Target, a DUF739 domain-containing protein from Selenomonas (possibly a single domain of it): MGAQFNYNKLKGRIVEKLGSQTALATQMGISAITLTQKLKGRVAFKNDEILHMSRILDIPSNDIPVYFFCNED

Starting binder, a nanobody (VHH) of 113 residues: QVQLQESGGGLVQPGGSLRLSCAASGTGSSLNAAGWYRQAPGKERELVASINYDGNTLYAESVEGRFTISRDNVKNTLYLQMNSLKPEDTAMYYCRDIKRNSWGQGTQVTVSS

Backbone model:
Amino acid sequence: MGAQFNYNKLKGRIVEKLGSQTALATQMGISAITLTQKLKGRVAFKNDEILHMSRILDIPSNDIPVYFFCNED
Amino acid sequence: QVQLQESGGGLVQPGGSLRLSCAASGTGSSLNAAGWYRQAPGKERELVASINYDGNTLYAESVEGRFTISRDNVKNTLYLQMNSLKPEDTAMYYCRDIKRNSWGQGTQVTVSS
């Protein structure tokens, strides 16, 4: 029931492009705590946040759902 | 193998509406993360809308507020309600099972006066 999203691919991209989750939070204009809660699946990403993060992380439009809507196998 | 079949495309005047359907069938045919993409002639295929297994949605900026993605888990069918259509929406529209990376054959939407 309470499905837990696994953002491992997204977390990997964050480190690859920015070096840290804190760096991403700064560029998004949110607290590191808020980003951590979203990455743990406790708070959902909003539509504009997903698009903004995708621009920061250079995620192509075709791949956005792969990073944000991936369920565990 | 999941198989995807789009339908509901057609010719419509600007400002009109269409509803696209994507029926999924085959082994393990339950849709999880799924979406609609489109490709206009001479352009790259782009994301239009996606929906994950728990109902969260994502829309491209160009369609937000005009298009609505939804699903029927009983019929295993993905929908795209397209309102306030513009000529710029003219494209071949494809359904995608994102987890399996499977694509349908597409349905043409043409918005023209």
């Amino acid at each position: 029931m309470g499905a837990q999203f696994n953002y491992n691919k997204l977390k990997g991209r964050i480190v690859e492009k920015l070096g840290s989750q804190t760096a991403l939070a700064t560029q998004m204009g949110i607290s590191a705590i808020t980003l951590t809660q979203k990455l743990k699946g406790r708070v959902a990403f909003k539509n504009d946040e997903i698009l903004h993060m995708s621009r920061i992380l250079d995620i192509p439009s075709n791949d956005i759902p792969v990073y944000f809507f991936c369920n565990e196998d | 193998q999941v198989q995807l079949q789009e339908s509901g495309g057609g010719l419509v005047q600007p400002g009109g509406s269409l509803r696209l359907s994507c029926a999924a069938s085959g082994t393990g045919s339950s849709l999880n993360a799924a979406g609609w993409y489109r490709q206009a002639p001479g352009k790259e295929r782009e994301l239009v809308a996606s929906i994950n297994y728990d109902g969260n949605t994502l829309y491209a900026e160009s369609v937000e507020g005009r298009f609505t993605i939804s699903r029927d888990n009983v019929k295993n069918t993905l929908y795209l309600q397209m309102n306030s259509l513009k000529p710029e929406d003219t494209a071949m529209y494809y359904c995608r099972d994102i987890k399996r990376n499977s694509w349908g054959q597409g349905t043409q939407v043409t918005v023209s006066s």

The site combined helical target residues, including N47, S61, N62, P65 and V66, with loop residues such as F5, F69 and D73. At the start, binder A33, S50, N52 and L58 gathered around target F69, while binder L47, S50 and I98 covered target P65. Hydrogen bonds and a salt bridge bordered this hydrophobic patch.

Every structure and binding outcome described here was predicted by computation, and none was measured. Numbering runs sequentially along each chain rather than by an antibody scheme. Each step made one or more swaps in the parent, the best binder up to that point.

## Step 1: I51→Y

Binder I51, in CDR2, only grazed target F69. In summary, I51→Y was a large predicted setback. The variant could not be placed on the target with confidence. Since isoleucine offered little direct contact, the bulky ring may have disturbed the binder's own packing.

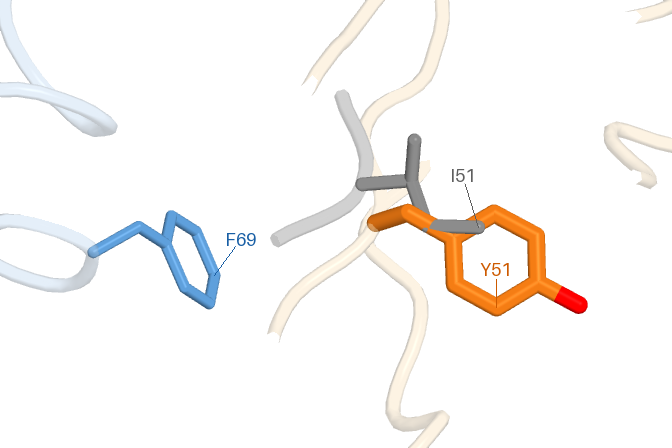
I51→Y beside target F69, with the old side chain gray, the new one orange and target residues blue. Here and below, any dashes link polar atoms that lie close in one sampled model; a bond that most other predictions lack is treated as absent in the text.

## Step 2: S50→Q

Binder S50, in CDR2, lay against target P65 and F69. With S50→Q introduced, predicted affinity fell sharply. No reliable binding arrangement emerged, suggesting that the space between these two rings was too tight for glutamine.

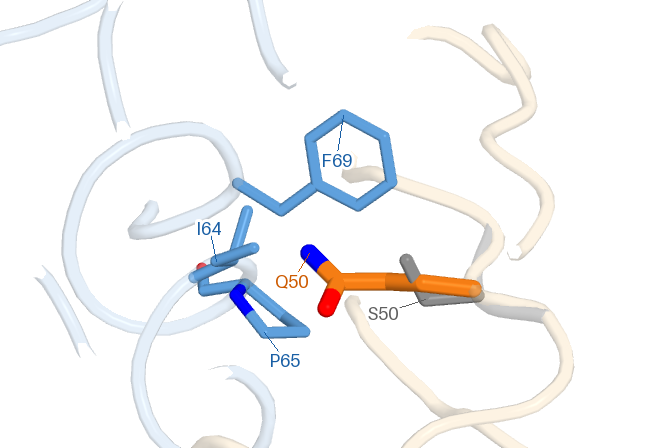
S50→Q, overlaid on the parent's pose, with target I64, P65 and F69.

## Step 3: N32→L, I51→S and Y59→Q

Binder N32, in CDR1, had no consistent partner. In CDR2, I51 brushed target F69 and the Y59 backbone hydrogen-bonded to target N47. After these swaps, the binder showed a loss in predicted affinity relative to the parent. Its placement was uncertain, and no single swap could be blamed.

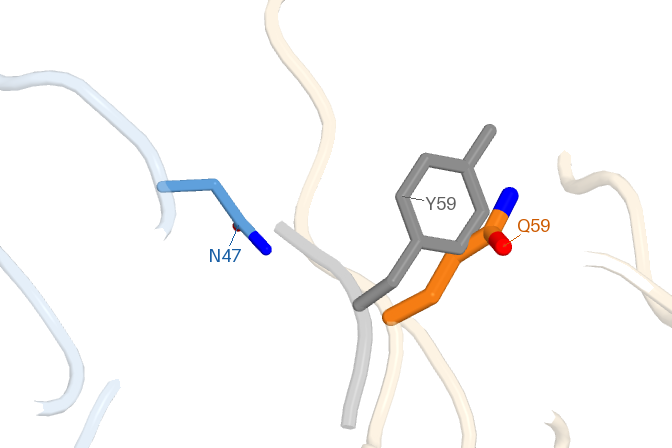
Y59→Q beside target N47.

## Step 4: A33→Y, D54→L and Y59→L

Binder A33, in CDR1, rested on target F69. In CDR2, D54 met target F5 and Y59 made its backbone bond to target N47. The combination amounted to a large computed setback and gave no dependable complex. Tyrosine may have crowded a space suited to alanine's methyl group, although that swap was not isolated.

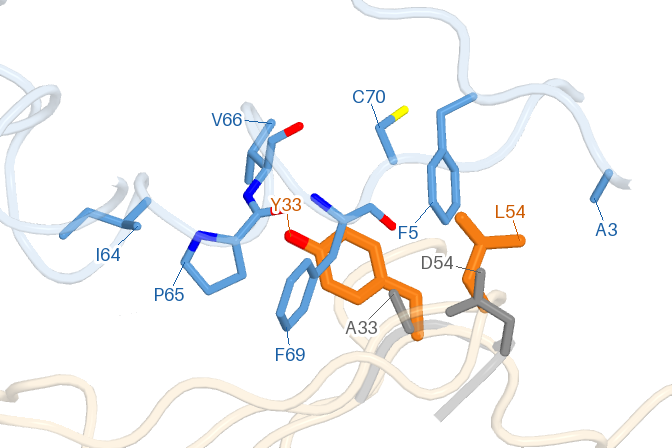
A33→Y and D54→L, overlaid on the parent's pose, near target F5, P65, F69 and C70.

## Step 5: A33→Y, I51→V and N56→W

Binder A33 sat against target F69, which binder I51 only grazed, and N56 in CDR2 lightly touched target F5 and F69. With these swaps introduced, modelled affinity dropped steeply. The new contacts could not be assigned reliably. Either added aromatic ring could have overfilled the space around target F69.

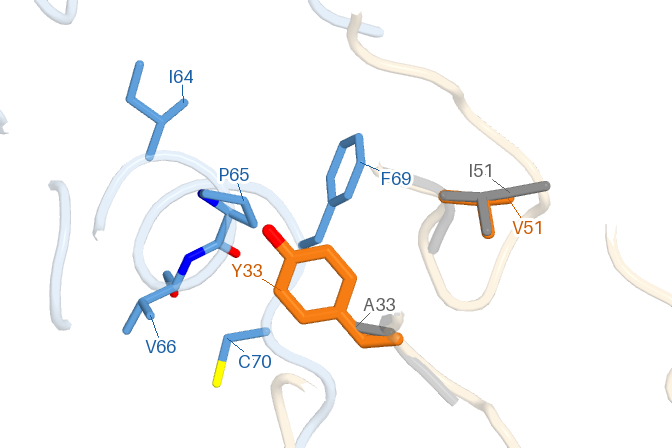
A33→Y and I51→V, overlaid on the parent's pose, near target P65, V66, F69 and C70.

## Step 6: D54→R

The parent was still the starting binder, whose D54 lay against target F5. After D54→R, the binder showed a gain in predicted affinity and became the new parent. Arginine kept that contact, while binder K99 lost its salt bridge to target D73. A long side chain ending in a flat cation plausibly suited the aromatic ring better than a short carboxylate did.

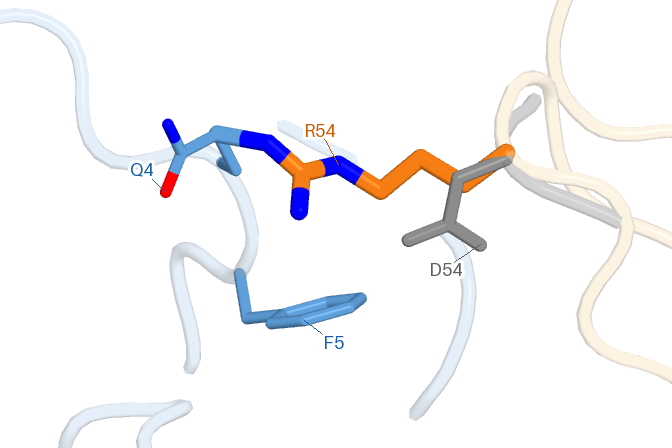
D54→R beside target Q4 and F5.

## Step 7: N32→T and N56→S

Binder N32 now grazed target F69, and binder N56 brushed target F5 and F69. Overall, the pair was a predicted setback. Threonine made no consistent contact, and serine kept only a faint touch on target F69. Both shorter side chains seemed to withdraw from the surface, though their effects could not be separated.

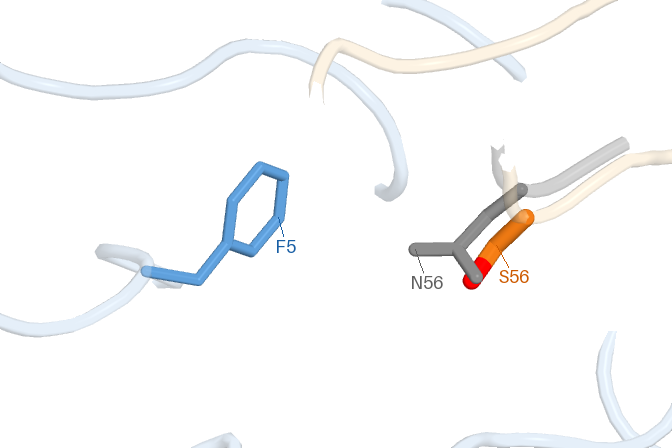
N56→S beside target F5.

## Step 8: G28→N and I98→L

Binder G28, in CDR1, had no regular target contact, whereas I98, in CDR3, covered target P65, V66 and C70. With both swaps in place, computed affinity fell heavily. No trustworthy pose was found. Losing glycine's flexibility or reshaping the hydrophobic contact could each have contributed.

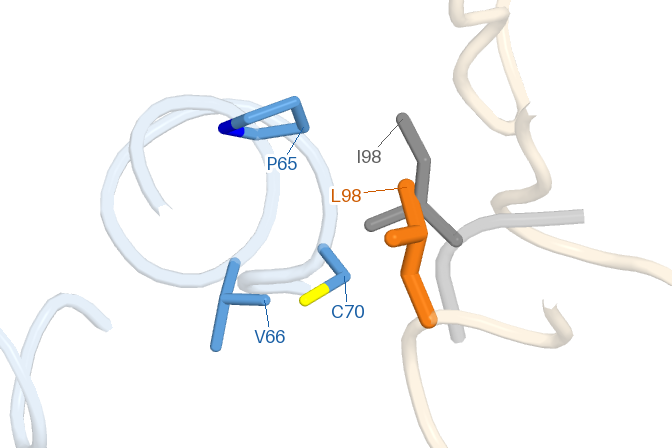
I98→L with target P65, V66 and C70.

## Step 9: S30→R, Y53→V and N56→Q

Binder S30, in CDR1, had no stable partner. In CDR2, Y53 skimmed target N71, and N56 skimmed target F5 and F69. After these swaps, the binder showed a large gain in predicted affinity, and all three were carried forward.

Binder Q56 hydrogen-bonded to target N47 and the backbone of target F45, and lay against target F69. Binder R30 and V53 made no lasting contact. Elsewhere, binder A33 reached target C70, and the backbones of binder R45 and L47 bonded to target N62. Contacts with target S61 and I50, from binder L47 and L58 respectively, were lost. Glutamine's extra methylene may have brought its amide within reach of new partners, but its contribution was not isolated.

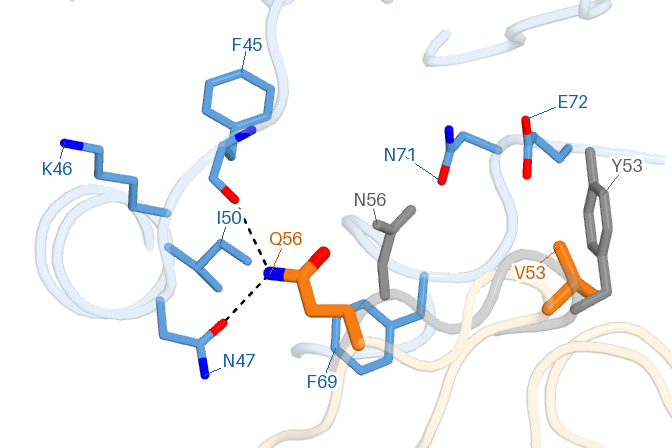
N56→Q and Y53→V near target F45, N47, F69 and N71.

## Step 10: I51→V and N52→L

In CDR2, binder I51 grazed target F69 and binder N52 pressed against it. The net result was a large predicted setback, with no well-defined complex. Leucine might seem a natural partner for phenylalanine, but the smaller, polar asparagine may have fitted better or supported the loop's shape.

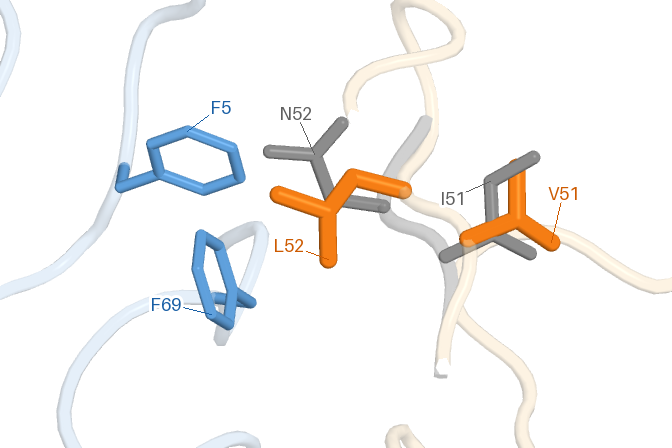
N52→L and I51→V with target F5 and F69.

## Step 11: I51→Y and K99→N

Binder I51 lightly touched target F69. In this parent, K99 of CDR3 lay on target C70 and again formed a salt bridge with target D73. With the swaps introduced, predicted affinity fell sharply.

Tyrosine still only grazed target F69, and asparagine merely brushed target C70 and N71. The framework's backbone bonds to target N62 disappeared, as did the bond from binder Q56 to target F45, although binder L47 regained target S61. The lost charge may have mattered, but I51→Y had already been damaging alone.

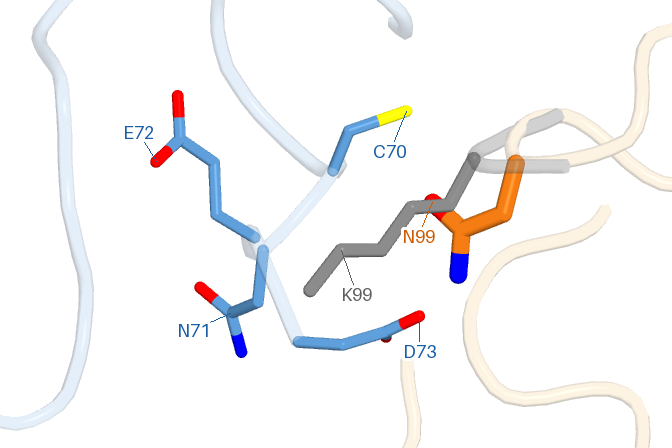
K99→N with target C70, N71, E72 and D73.

## Step 12: I98→V

Binder I98 covered target P65, V66 and C70. After I98→V, predicted affinity was roughly level with that of the parent, which was retained. Valine kept the same partners, suggesting that isoleucine's extra carbon was dispensable. Binder R54 gained a hydrogen bond to the backbone of target R42, and binder L58 lost touch with target L51.

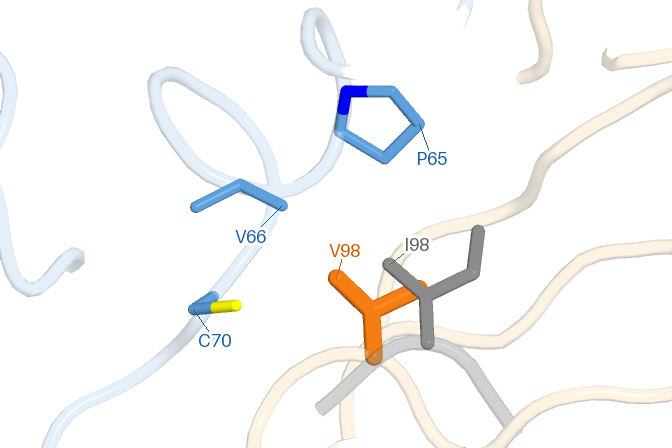
I98→V with target P65, V66 and C70.

## Step 13: I51→V and I98→L

Binder I51 still skimmed target F69, and binder I98 lay across target P65, V66 and C70. Taken together, the swaps were a predicted improvement, and the variant became the parent.

Valine grazed target F69 as before, while leucine kept only target P65. Binder R54 bonded to the backbone of target R42, and binder L58 left target L51 and I64. These contacts did not readily explain the gain, since the same new bond had appeared in the neutral step 12. Each swap had also featured in losing combinations, which suggested that the accompanying swaps or the parent mattered.

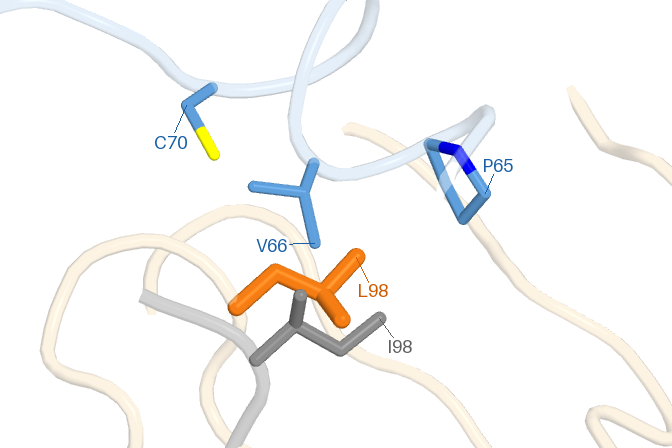
I98→L beside target P65, V66 and C70.

## Step 14: S50→R

Binder S50 remained against target P65 and F69. With arginine there, modelled affinity dropped steeply, and the binder had no convincing placement. As with glutamine, a long polar side chain probably could not fit against this hydrophobic patch.

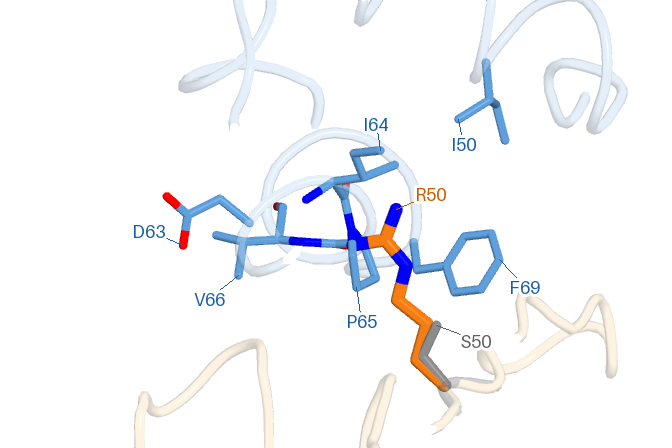
S50→R, overlaid on the parent's pose, near target I50, I64, P65 and F69.

## Step 15: N52→Y

Binder N52 now contacted both target F5 and F69. After N52→Y, the binder showed a large loss in predicted affinity. No reliable interface was obtained. Together with the leucine variant, this suggested that the position tolerated larger, more hydrophobic residues poorly.

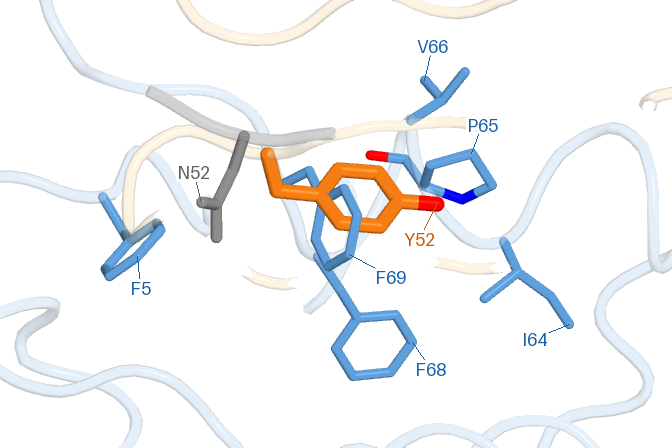
N52→Y, overlaid on the parent's pose, near target F5, F68 and F69.

## Step 16: N32→F and K99→R

Binder N32 now lay against target N71 and hydrogen-bonded to its backbone and to target D73. Binder K99 met target C70 and paired with target D73. In sum, the swaps were a large computed setback.

Phenylalanine found no steady partner, and arginine only skimmed target C70, E72 and D73. Binder Y37 replaced L47 in packing against target N62, and binder R54 lost its bond to target R42. Phenylalanine could not reproduce the amide's hydrogen bonds, and positive charge alone apparently did not preserve the salt bridge.

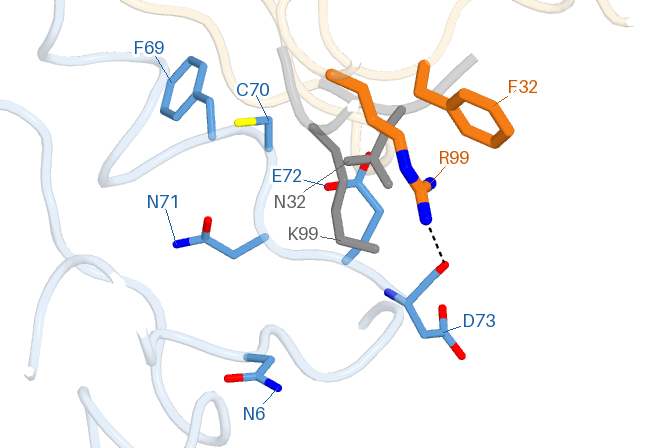
K99→R and N32→F near target C70, N71, E72 and D73.

## Step 17: R96→G

Binder R96, in CDR3, made only glancing contact with target N62 and V66. With R96→G introduced, predicted affinity fell heavily. Glycine had no consistent contact. Binder A33 traded its packing on target F69 and C70 for target P65 and V66 and a backbone bond to target F69, while binder L47 stopped packing against target N62. This shift suggested that arginine helped to organize the binding surface.

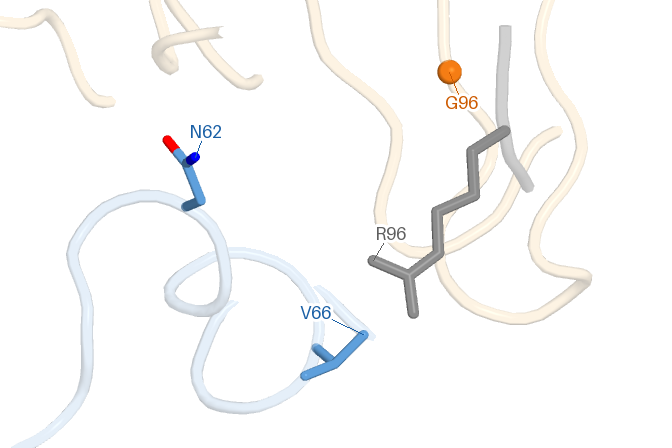
R96→G with target N62 and V66.

## Step 18: N32→R, A33→V and R96→K

Binder N32 bonded to target N71 and D73, binder A33 rested on target F69 and C70, and binder R96 grazed target N62 and V66. After the swaps, predicted affinity lay far below the parent's.

Neither arginine nor lysine held a steady contact, and valine retained only target F69. Among other rearrangements, the backbone bond of binder L47 moved from target N62 to S61, and binder S50 left target P65. Lost hydrogen bonds and added bulk may together have displaced the binder.

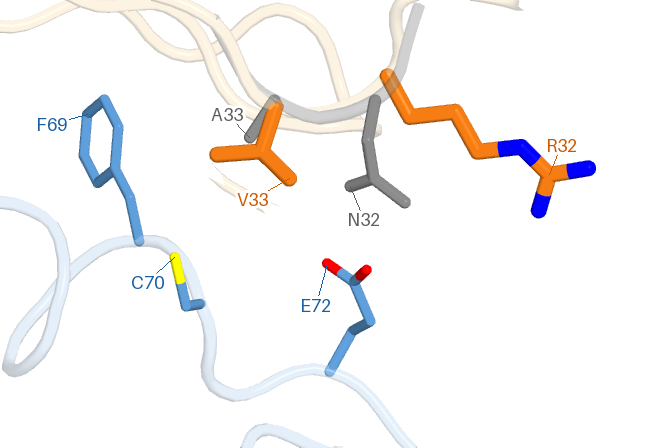
N32→R and A33→V near target F69, C70 and E72, with the parent overlaid on the new pose.

## Step 19: V53→I, L58→Y and K99→Y

In CDR2, V53 touched target N71 and L58 lay against target N47 and F69, while K99 in CDR3 engaged target C70 and D73. The combination was a large predicted setback. Its binding geometry was unresolved, so crowding near target F69 and removal of the salt bridge remained only possible causes.

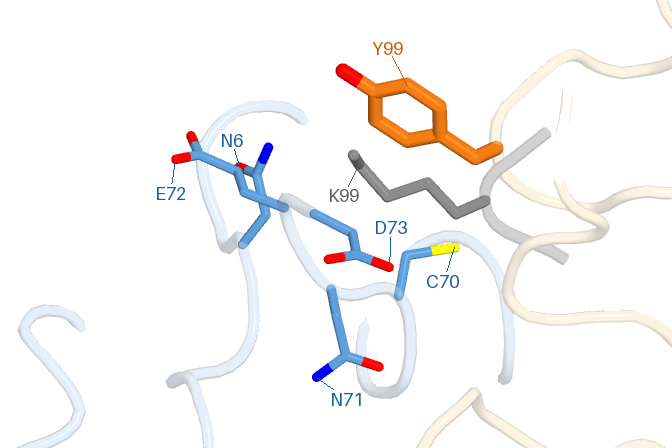
K99→Y near target N6, C70 and D73.

## The final design and the target's preferences

The best design was that of step 13: QVQLQESGGGLVQPGGSLRLSCAASGTGSRLNAAGWYRQAPGKERELVASVNVRGQTLYAESVEGRFTISRDNVKNTLYLQMNSLKPEDTAMYYCRDLKRNSWGQGTQVTVSS

It carried S30→R, I51→V, Y53→V, D54→R, N56→Q and I98→L. Its interface was modelled with confidence, and it was predicted to bind far better than the starting nanobody.

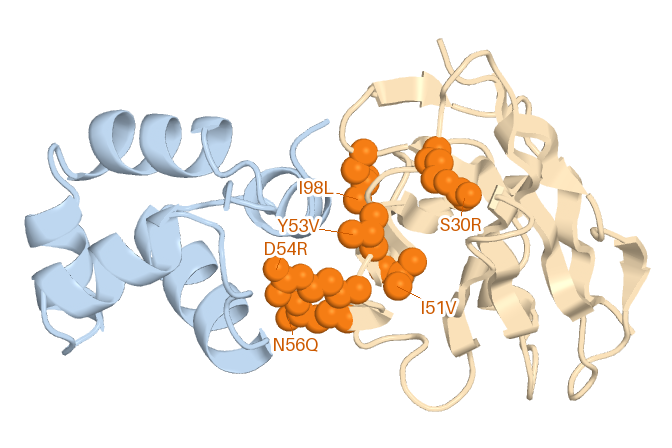
The final complex, with the target pale blue, the binder pale orange and side chains that differ from the start as orange spheres.

The predictions favored a close fit around target P65 and F69, with small residues at binder positions 33 and 50, asparagine at 52 and leucine at 58. Binder position 98 accepted aliphatic side chains, with leucine doing best alongside valine at 51. Arginine was preferred to aspartate at binder position 54, beside target F5.

Around this centre, the favored designs offered polar groups of suitable reach. Binder Q56 bonded to target F45 and N47, binder N32 to target N71 and D73, and framework Y37, R45 and L47 to target N62. Binder K99 and R100 formed salt bridges with target D73. Several of these preferences rested on combined swaps or on contacts alone.

The predictions argued most directly against large side chains at binder positions 50, 51 and 52, and against removing the side chain of binder R96, despite its faint contacts. Combinations that enlarged binder A33, or replaced binder N32 or K99, also fared poorly. Although the site was rich in phenylalanine, every variant that introduced an aromatic residue was predicted to bind much more weakly than its parent.